# Substitutions in an antibody Fv against an acyl-CoA thioesterase

The target is an acyl-CoA thioesterase from Actinomycetes.

Target sequence: MSSSVHGEPRIRVPLRWRDLDHQGHVYHATMLTLLDEARTQWLSESIGVQSADTYVVARIEIDYLAEVTMECQEIEVTFGVSRVGRRSITTDELVTSPDGVELARAAVVVVLWDRDGHHSRELTATERTRAQQWLPTNSEVEFHA

Starting Fv, numbered sequentially along each chain: VH: QVQLVQSGAELKKPGSSVKVSCKASGYKFTLYAMNWVKQAPGQGLEWIGRITAYNDKTHYNQDFKDKATLTVDKSTNTAYMELSSLRSEDTAVYYCARQYSIGLEDWGQGTLVTVSS VL: DIQMTQSPSTLSASVGDRVTITCKASENVFLLLSWYQQKPGKAPKLLIYGITRLHTGVPSRFSGSGSGTDFTLTISSLQPDDFATYYCGQSSSQSTTFGQGTKVEVK

Predicted structure:
């Protein structure tokens, strides 16, 4: 039985003029930066990963679905979790305009990081417990005592 | 606080048209899409279409593209749905619903349109 | 168009029962799956969005699960206020589609 999800805001990211290319659209690489801003916030608020320097991104798969212009003023990122590993979390990330236009879909492998030790680290008990609550089926839960 | 207030019930004859209004308050009307949903008596929910207020862009359920016309009036924060060439199967409650990113979060109270001879 | 198929169409249950409603999409809907509750004579209201996320004010006895094309709404211990019709729905930028509904009624 799935439990209530702890702290899941849809994360809003304002667009800035500098986010646009010379054609007035958000450049594809800039979209990844906007996603990283949202992901850092979500990891802190929902999972308990307190700093960007305590995780790295190992893999991103992204589909760009519509152009993004300043007309929407902001984007919204909705997060899900598809897998919780010993050292990693795989997210599903949906980018929409406020009116519901799908702008991008991504799957991202986040690896927890020990900055001082320069290596990956295991999820803490709190991080693992919170991330597991985001799993839609619990079938992807890695047993870890 | 978001509120969507719809116009009152309508009794119409076959072949006529009806325009249902949905007045929005409590949010920035121009940033969001307004959806319209049909519910015939004893039946489920059927999406009619949506309109984005800032650019009037519309998307219609194919089954309603020749039946429904969606518009907005930005000066009054009001969305409208017009149904043409009314028939008895158009008898239903019609809802407006604000789309906030991926969900239909706020719903109007519904407008009963009855088509009878 | 994406078709959403719910089961069962009608479910008889008693207060305290665990209730499970399923929804199948004709194609992968990613995170775009929501659940709605509608009581007789009232507008629908959003219960769950993003497959698993409870909308503001929704009791914790409601939960959503699933992925891809197969989704489940669960009520862990049915309360009198929960006798209603439930709809799954998906909202893409092109369209919104609903399942046909599941009526939960008093056994």
């Amino acid at each position: 039985m799935s439990s209530s999800v702890h702290g899941e805001p849809r994360i809003r990211v304002p667009l800035r003029w500098r986010d646009l290319d010379h054609q007035g659209h958000v450049y594809h690489a800039t979209m990844l930066t906007l996603l990283d801003e949202a992901r850092t916030q979500w990891l802190s608020e929902s999972i308990g990963v307190q700093s960007a320097d305590t995780y790295v991104v190992a893999r991103i798969e992204i589909d760009y679905l519509a152009e993004v212009t300043m007309e929407c003023q902001e984007i919204e990122v909705t997060f899900g979790v598809s897998r919780v590993g010993r050292r990693s979390i795989t997210t599903d990330e949906l980018v929409t305009s406020p009116d519901g236009v799908e702008l991008a879909r991504a799957a991202v492998v986040v690896v927890l990081w020990d900055r001082d030790g320069h290596h990956s680290r295991e999820l803490t008990a709190t991080e693992r417990t919170r991330a597991q609550q985001w799993l839609p089926t619990n079938s992807e839960v890695e047993f870890h005592a | 606080q978001v509120q969507l207030v719809q116009s009152g019930a309508e009794l119409k004859k076959p072949g006529s048209s009806v325009k249902v209004s949905c007045k929005a308050s409590g949010y920035k009307f121009t940033l969001y899409a307004m959806n319209w949903v049909k519910q015939a008596p004893g039946q489920g929910l059927e999406w009619i279409g949506r309109i984005t207020a800032y650019n009037d862009k519309t998307h219609y359920n194919q089954d309603f593209k020749d039946k429904a016309t969606l518009t907005v009036d930005k000066s009054t924060n009001t969305a409208y749905m017009e149904l043409s060439s009314l028939r008895s199967e158009d008898t239903a409650v019609y809802y407006c619903a604000r789309q906030y990113s991926i969900g239909l979060e706020d719903w109007g109270q519904g407008t009963l349109v009855t088509v009878s001879s | 168009d994406i078709q959403m198929t719910q089961s069962p169409s009608t479910l008889s249950a008693s207060v305290g029962d665990r209730v499970t409603i399923t929804c199948k999409a004709s194609e992968n809907v990613f995170l775009l799956l929501s659940w709605y509750q509608q009581k007789p004579g009232k507008a629908p209201k959003l219960l769950i969005y993003g497959i698993t996320r409870l909308h503001t004010g929704v009791p914790s006895r409601f939960s959503g699960s699933g992925s891809g094309t197969d989704f489940t709404l669960t009520i862990s211990s049915l309360q009198p206020d929960d006798f209603a019709t439930y709809y799954c729905g998906q909202s893409s930028s092109q369209s919104t589609t609903f399942g046909q509904g599941t009526k939960v009624e008093v056994k």

Every structure and outcome here is a computational prediction, with no laboratory measurement behind it.

## Round 1: VH L31N/VL F30N

Problem: VH L31 only grazes the target, while VL F30 rests against target residues D92, E93, L94 and R105. What happens when both become asparagine?

Solution: Predicted binding is far weaker than for the starting design, which remains the baseline. No reliable binding pose emerges. Losing the well-packed ring is the likelier cause, though the two substitutions are not separated.

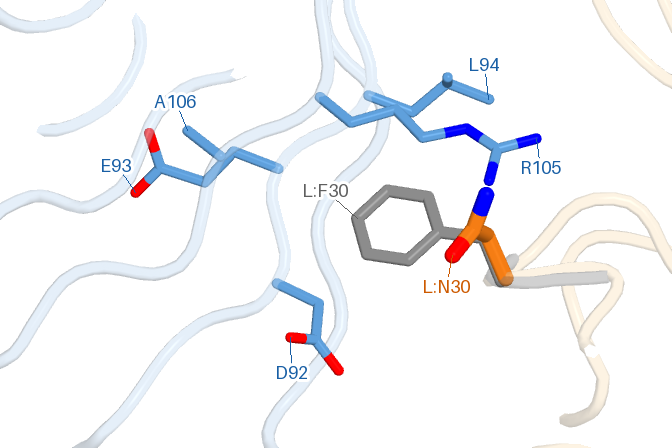
VL F30N overlaid on the baseline pose, with the old side chain gray, the new one orange and target D92, E93, L94 and R105 blue. Throughout, dashed lines are the polar contacts of just the one model drawn; the discussion ignores those that don't recur across predictions.

## Round 2: VL T52P

Problem: VL T52, in CDR-L2, leans on target P136. How does proline fare there?

Solution: The substitution is predicted to be deleterious and is dropped. Proline touches target W134 instead, and VL S93 loses its backbone hydrogen bond to target E102. The rigid ring may shift how VL sits.

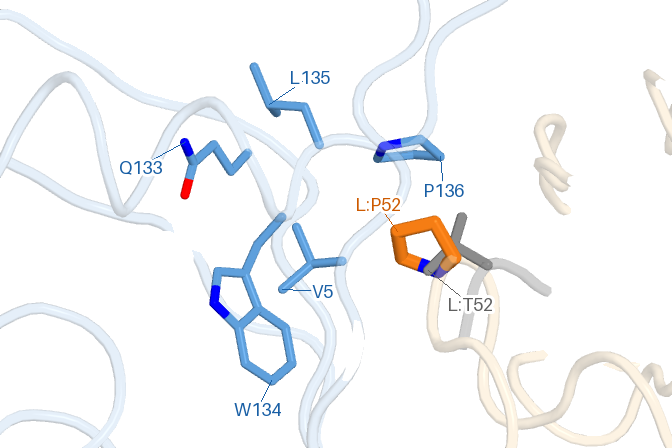
VL T52P beside target W134 and P136.

## Round 3: VH L31Q/Y32H

Problem: In CDR-H1, VH L31 brushes target C72, Q73, P98 and D99, and VH Y32 packs against P98. What do glutamine and histidine change?

Solution: The pair is predicted to be neutral, so the baseline stands. Both new residues make only glancing contact, suggesting that the tyrosine's packing contributes modestly.

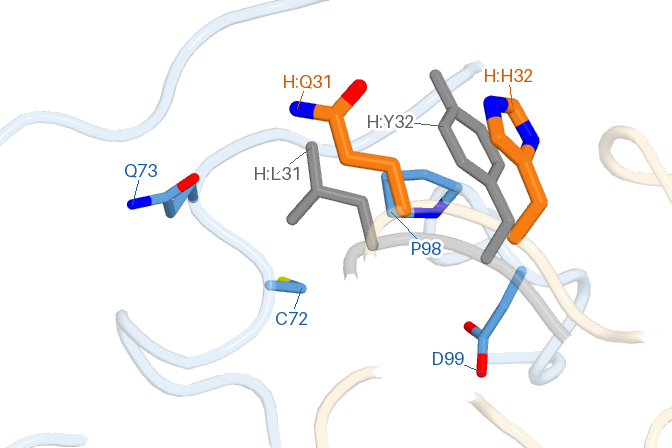
VH L31Q/Y32H near target C72, Q73, P98 and D99.

## Round 4: VH I102S/VL R53L

Problem: VH I102, in CDR-H3, skims target T78, L94 and T96, while VL R53 lies against target V5 and W134. What if they become serine and leucine?

Solution: Predicted affinity decreases sharply, and neither is kept. The Fv cannot be placed with confidence, so no contacts show which substitution is responsible.

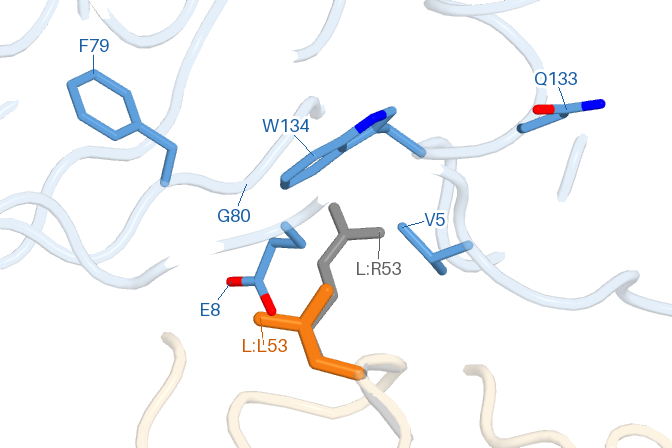
VL R53L overlaid on the baseline pose near target V5, E8 and W134.

## Round 5: VL F30M

Problem: VL F30, in CDR-L1, covers the target's strand residues D92, E93, L94 and R105. What does methionine do in its place?

Solution: This single substitution is predicted to diminish binding greatly and is discarded. No dependable pose remains. Methionine is hydrophobic but flexible, so this surface probably prefers a flat, rigid ring.

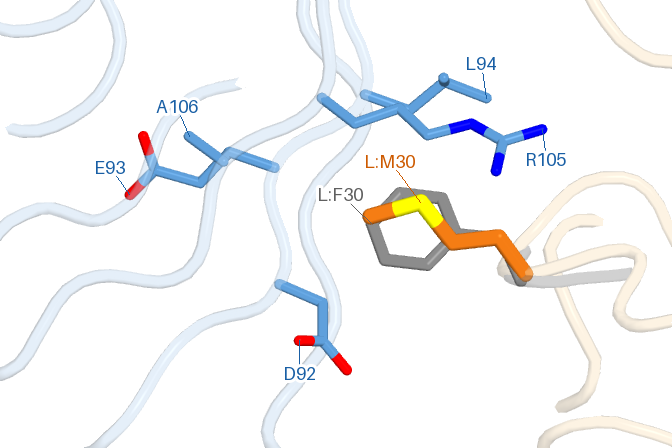
VL F30M with target D92, E93, L94 and R105.

## Round 6: VL F30Y/L54I

Problem: Tyrosine adds a hydroxyl to VL F30 over that same patch, and isoleucine moves the branch point of VL L54, which contacts target S4. How does the pair compare?

Solution: It is far inferior by the score, and the baseline holds. Both changes look conservative, and without a trustworthy pose the loss goes unexplained.

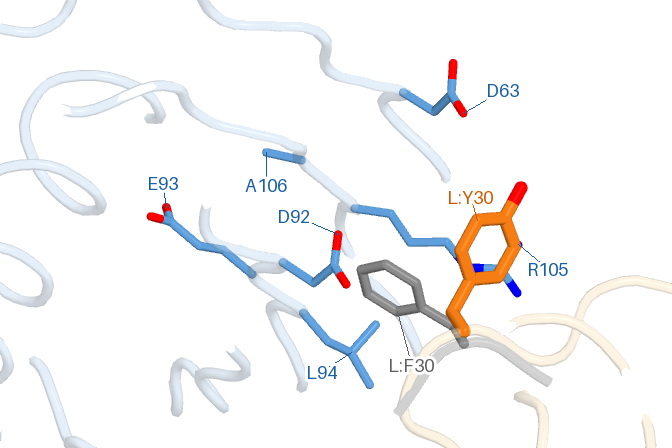
VL F30Y with target D92, E93, L94 and R105.

## Round 7: VH S101P/VL Y49H

Problem: VH S101, in CDR-H3, hydrogen bonds to target R10 and E76, and its backbone bonds to that of target P98. Framework residue VL Y49 bonds to target E8 and touches R10. What follows from proline and histidine?

Solution: Predicted binding is much weaker, the pose is uncertain, and both are set aside. Proline has neither a hydroxyl nor a backbone NH, so it plausibly breaks the serine's network, though the histidine may contribute.

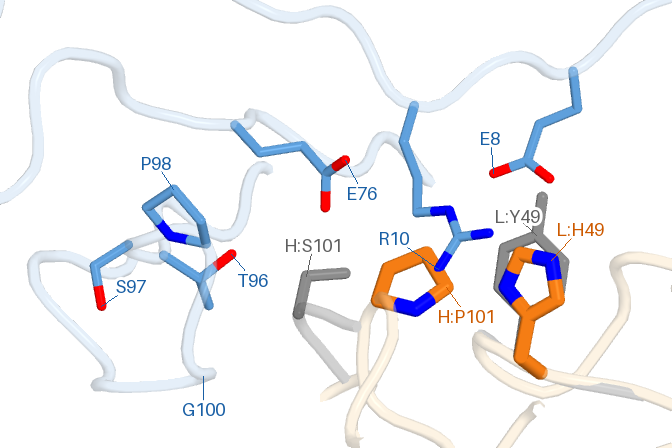
VH S101P/VL Y49H overlaid on the baseline pose near target E8, R10, E76 and P98.

## Round 8: VH S101L/VL L32Y

Problem: Leucine replaces the hydrogen-bonding VH S101, and tyrosine replaces VL L32, which meets target L94 and E102. What does the added bulk do?

Solution: The pair is predicted to be strongly deleterious and is not retained. No clear pose forms. Lost serine hydrogen bonds or crowding at either site could be the reason.

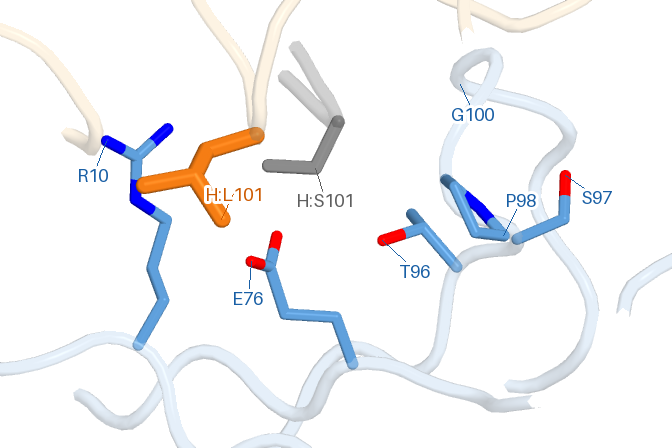
VH S101L overlaid on the baseline pose near target R10, E76 and P98.

## Round 9: VL F30Y/T52L

Problem: VL F30, on the patch around target L94, again becomes tyrosine, now with leucine replacing VL T52 against target P136. What does this pairing give?

Solution: Predicted affinity is essentially unchanged, and the baseline stays. Tyrosine keeps most of the packing and hydrogen bonds to the backbone of target E93 and A106, while leucine still meets P136. Tyrosine can therefore fit, so round 6 may reflect VL L54I or that particular combination.

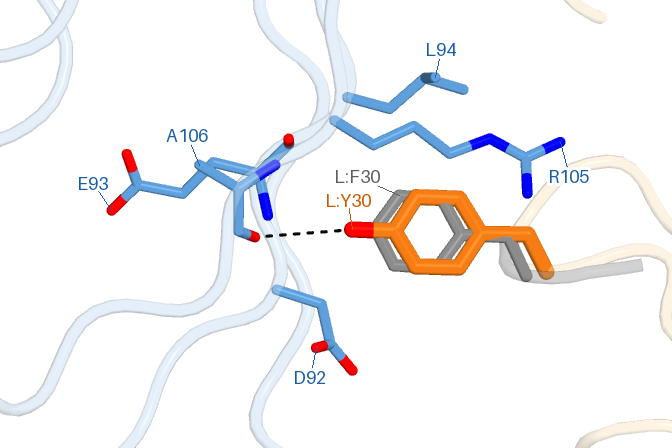
VL F30Y with target E93, L94, R105 and A106.

## Round 10: VH A33K

Problem: VH A33, in CDR-H1, sits against target D99. How does a lysine fare beside this acidic residue?

Solution: Predicted affinity decreases steeply, so alanine stays. No convincing complex is modelled. Opposite charges attract, but a site that fits a methyl group may have no room for lysine.

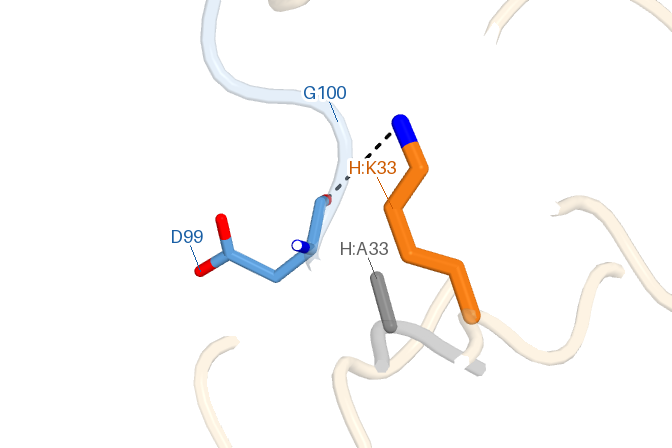
VH A33K beside target D99 and G100.

## Round 11: VH S101R/VL S93Y

Problem: VH S101 links target R10, E76 and P98. VL S93, in CDR-L3, touches target V101 and makes a backbone hydrogen bond to E102. What if they become arginine and tyrosine?

Solution: The variant is far inferior by the score and is dropped, its pose unresolved. Every replacement of VH S101 has accompanied a large loss, which suggests that serine matters, although none is tested alone.

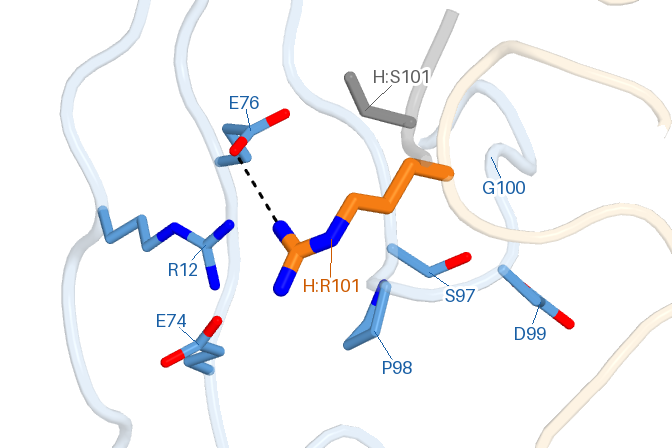
VH S101R with target R12, E74, E76 and P98.

## Round 12: VH Y100F

Problem: VH Y100, in CDR-H3, packs against target R10, makes a backbone hydrogen bond to it, and also bonds to target E76. What does removing its hydroxyl do?

Solution: Predicted binding is weaker, and the baseline is unchanged. Phenylalanine lies against target R10 and R12 but loses the hydrogen bonds. The position appears to need a polar partner for E76.

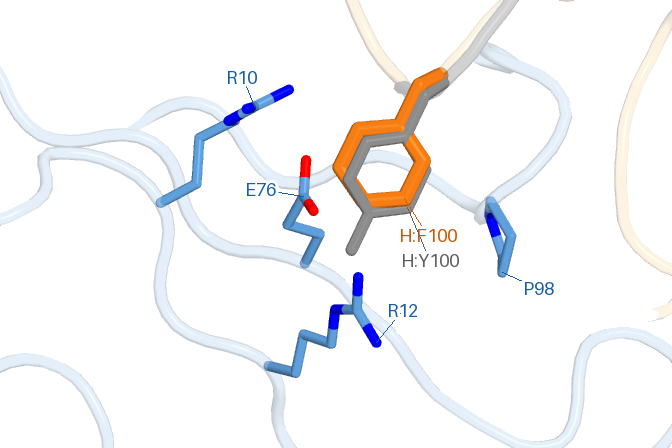
VH Y100F with target R10, R12 and E76.

## Round 13: VH Y32L/I102L

Problem: VH Y32 rests on target P98, and VH I102 lightly touches target T78, L94 and T96. How does leucine suit both positions?

Solution: The pair is predicted to diminish binding severely and is left behind. With no reliable pose, the cause stays open. Round 3 tolerates histidine at VH 32, so tyrosine itself does not seem essential.

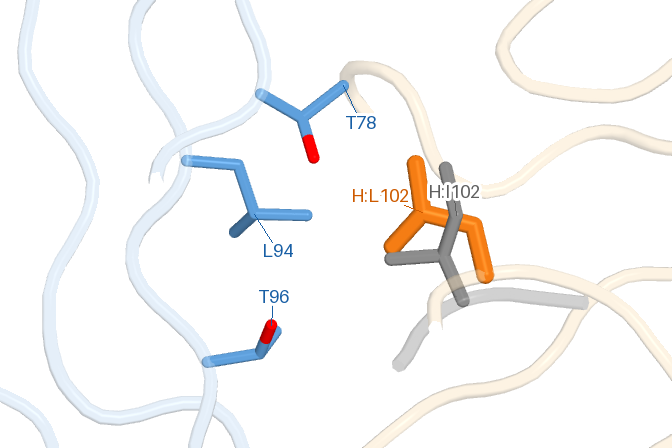
VH I102L near target T78, L94 and T96.

## Round 14: VH Y100R/VL R53N

Problem: VH Y100 engages target R10 and E76, and VL R53 contacts target V5 and W134. What do arginine and asparagine bring?

Solution: Predicted affinity increases, and this pair becomes the baseline. VH R100 forms a salt bridge with target E76 and still packs against R10, despite the nearby positive charges of R10 and R12. VL N53 hydrogen bonds to target H6 and packs against H6 and P9.

Elsewhere, VH Y32 gains a hydrogen bond to target R12, VH Y54 reaches target C72, and VL L54 reaches target V5. The salt bridge fits the lesson of round 12, but neither substitution can take sole credit.

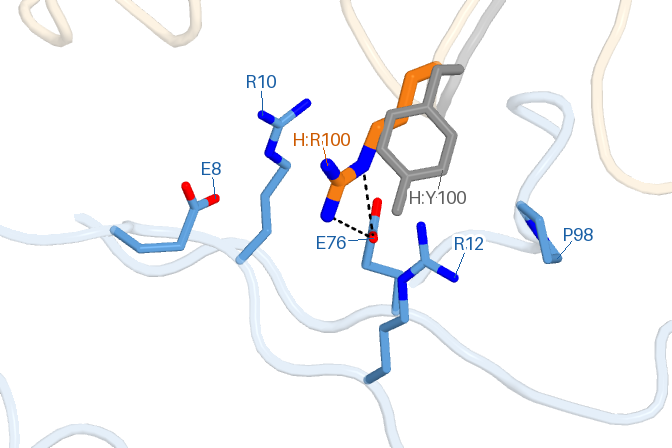
VH Y100R with target R10, R12 and E76.

## Round 15: VL T52I

Problem: In the new baseline, VL T52 hydrogen bonds to target H6 and touches P136. What happens with isoleucine, similarly branched but nonpolar?

Solution: The substitution is predicted to be beneficial and is carried forward. Isoleucine nestles against the rings of target H6, W134 and P136. That broader packing probably outweighs losing the hydrogen bond and the contact between VL L54 and target V5.

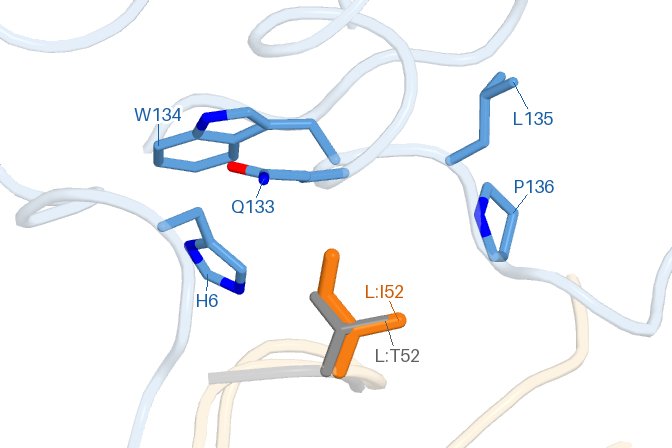
VL T52I with target H6, W134 and P136.

## Round 16: VH R50N

Problem: VH R50, in CDR-H2, has no consistent contact with the target. Does changing it to asparagine matter?

Solution: Predicted binding is far weaker, so arginine stays. Asparagine makes no lasting contact either. VH N55 loses a hydrogen bond to target E71 and VL L31 loses its packing against target L94, while VL S93 gains a backbone bond with target G100. These shifts do not readily explain so large a loss, but the arginine may support the surrounding loops.

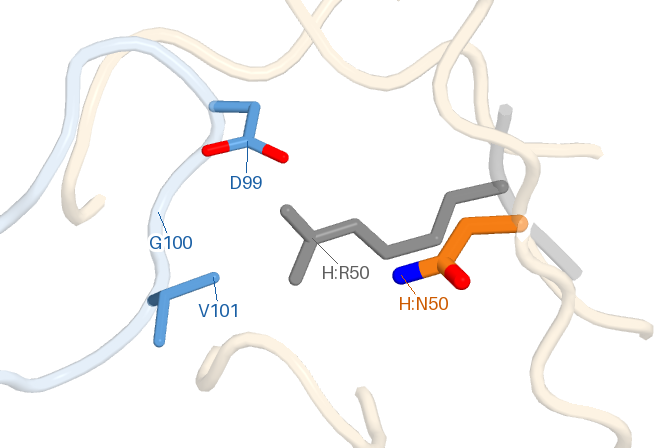
VH R50N with target D99, G100 and V101.

## Round 17: VH L31K/T52S

Problem: VH L31 now shares a backbone hydrogen bond with target D99, and VH T52, in CDR-H2, both bonds to and packs against D99. How do lysine and serine compare?

Solution: Together they are predicted to boost binding, and both are kept. VH K31 forms a salt bridge with target E74 and lies against P98, although it approaches the positive R12. VH S52 retains the hydrogen bond to target D99.

VH Y32 loses its bond to target R12, and VL N53 its packing against target H6. The new salt bridge is a plausible source of the gain, but lysine is not tested alone.

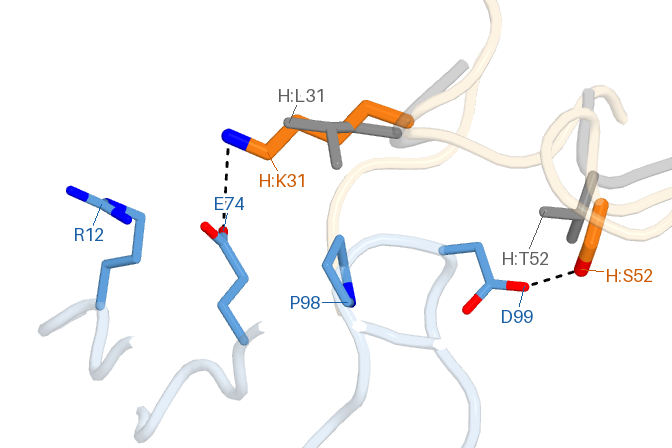
VH L31K/T52S with target R12, E74, P98 and D99.

## The final design: VH L31K/T52S/Y100R and VL T52I/R53N

The best design combines rounds 14, 15 and 17. Its predicted binding is far stronger than that of the starting Fv, and its interface is modelled with confidence.

Final sequence: VH: QVQLVQSGAELKKPGSSVKVSCKASGYKFTKYAMNWVKQAPGQGLEWIGRISAYNDKTHYNQDFKDKATLTVDKSTNTAYMELSSLRSEDTAVYYCARQRSIGLEDWGQGTLVTVSS VL: DIQMTQSPSTLSASVGDRVTITCKASENVFLLLSWYQQKPGKAPKLLIYGIINLHTGVPSRFSGSGSGTDFTLTISSLQPDDFATYYCGQSSSQSTTFGQGTKVEVK

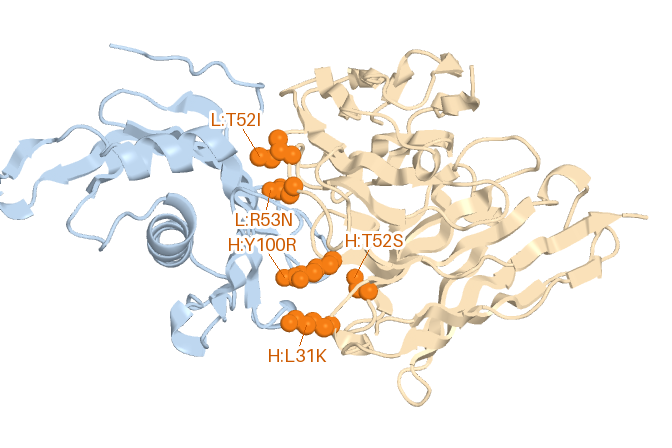
The final complex, with the target pale blue, the binder pale orange and the side chains that differ from the start as orange spheres.

## What this target wants from a binder

Around target R10, E74 and E76, the predictions favor polar and charged partners. VH R100 and VH K31 pair with the glutamates, VH E105 pairs with R10, and the small VH S101 bonds to E76 and the P98 backbone. Beside target D99, they favor a small residue at VH 33 and a hydroxyl at VH 52.

On the VL side, the predictions favor an aromatic ring at VL 30 over the strands around target L94, isoleucine at VL 52 against target H6, W134 and P136, and possibly a hydrogen bond partner for H6 at VL 53.

They disfavor methionine at VL 30, proline at VL 52, lysine at VH 33 and phenylalanine at VH 100, and, less directly, any replacement of VH S101. They also favor keeping VH R50, even though it makes no steady contact with the target.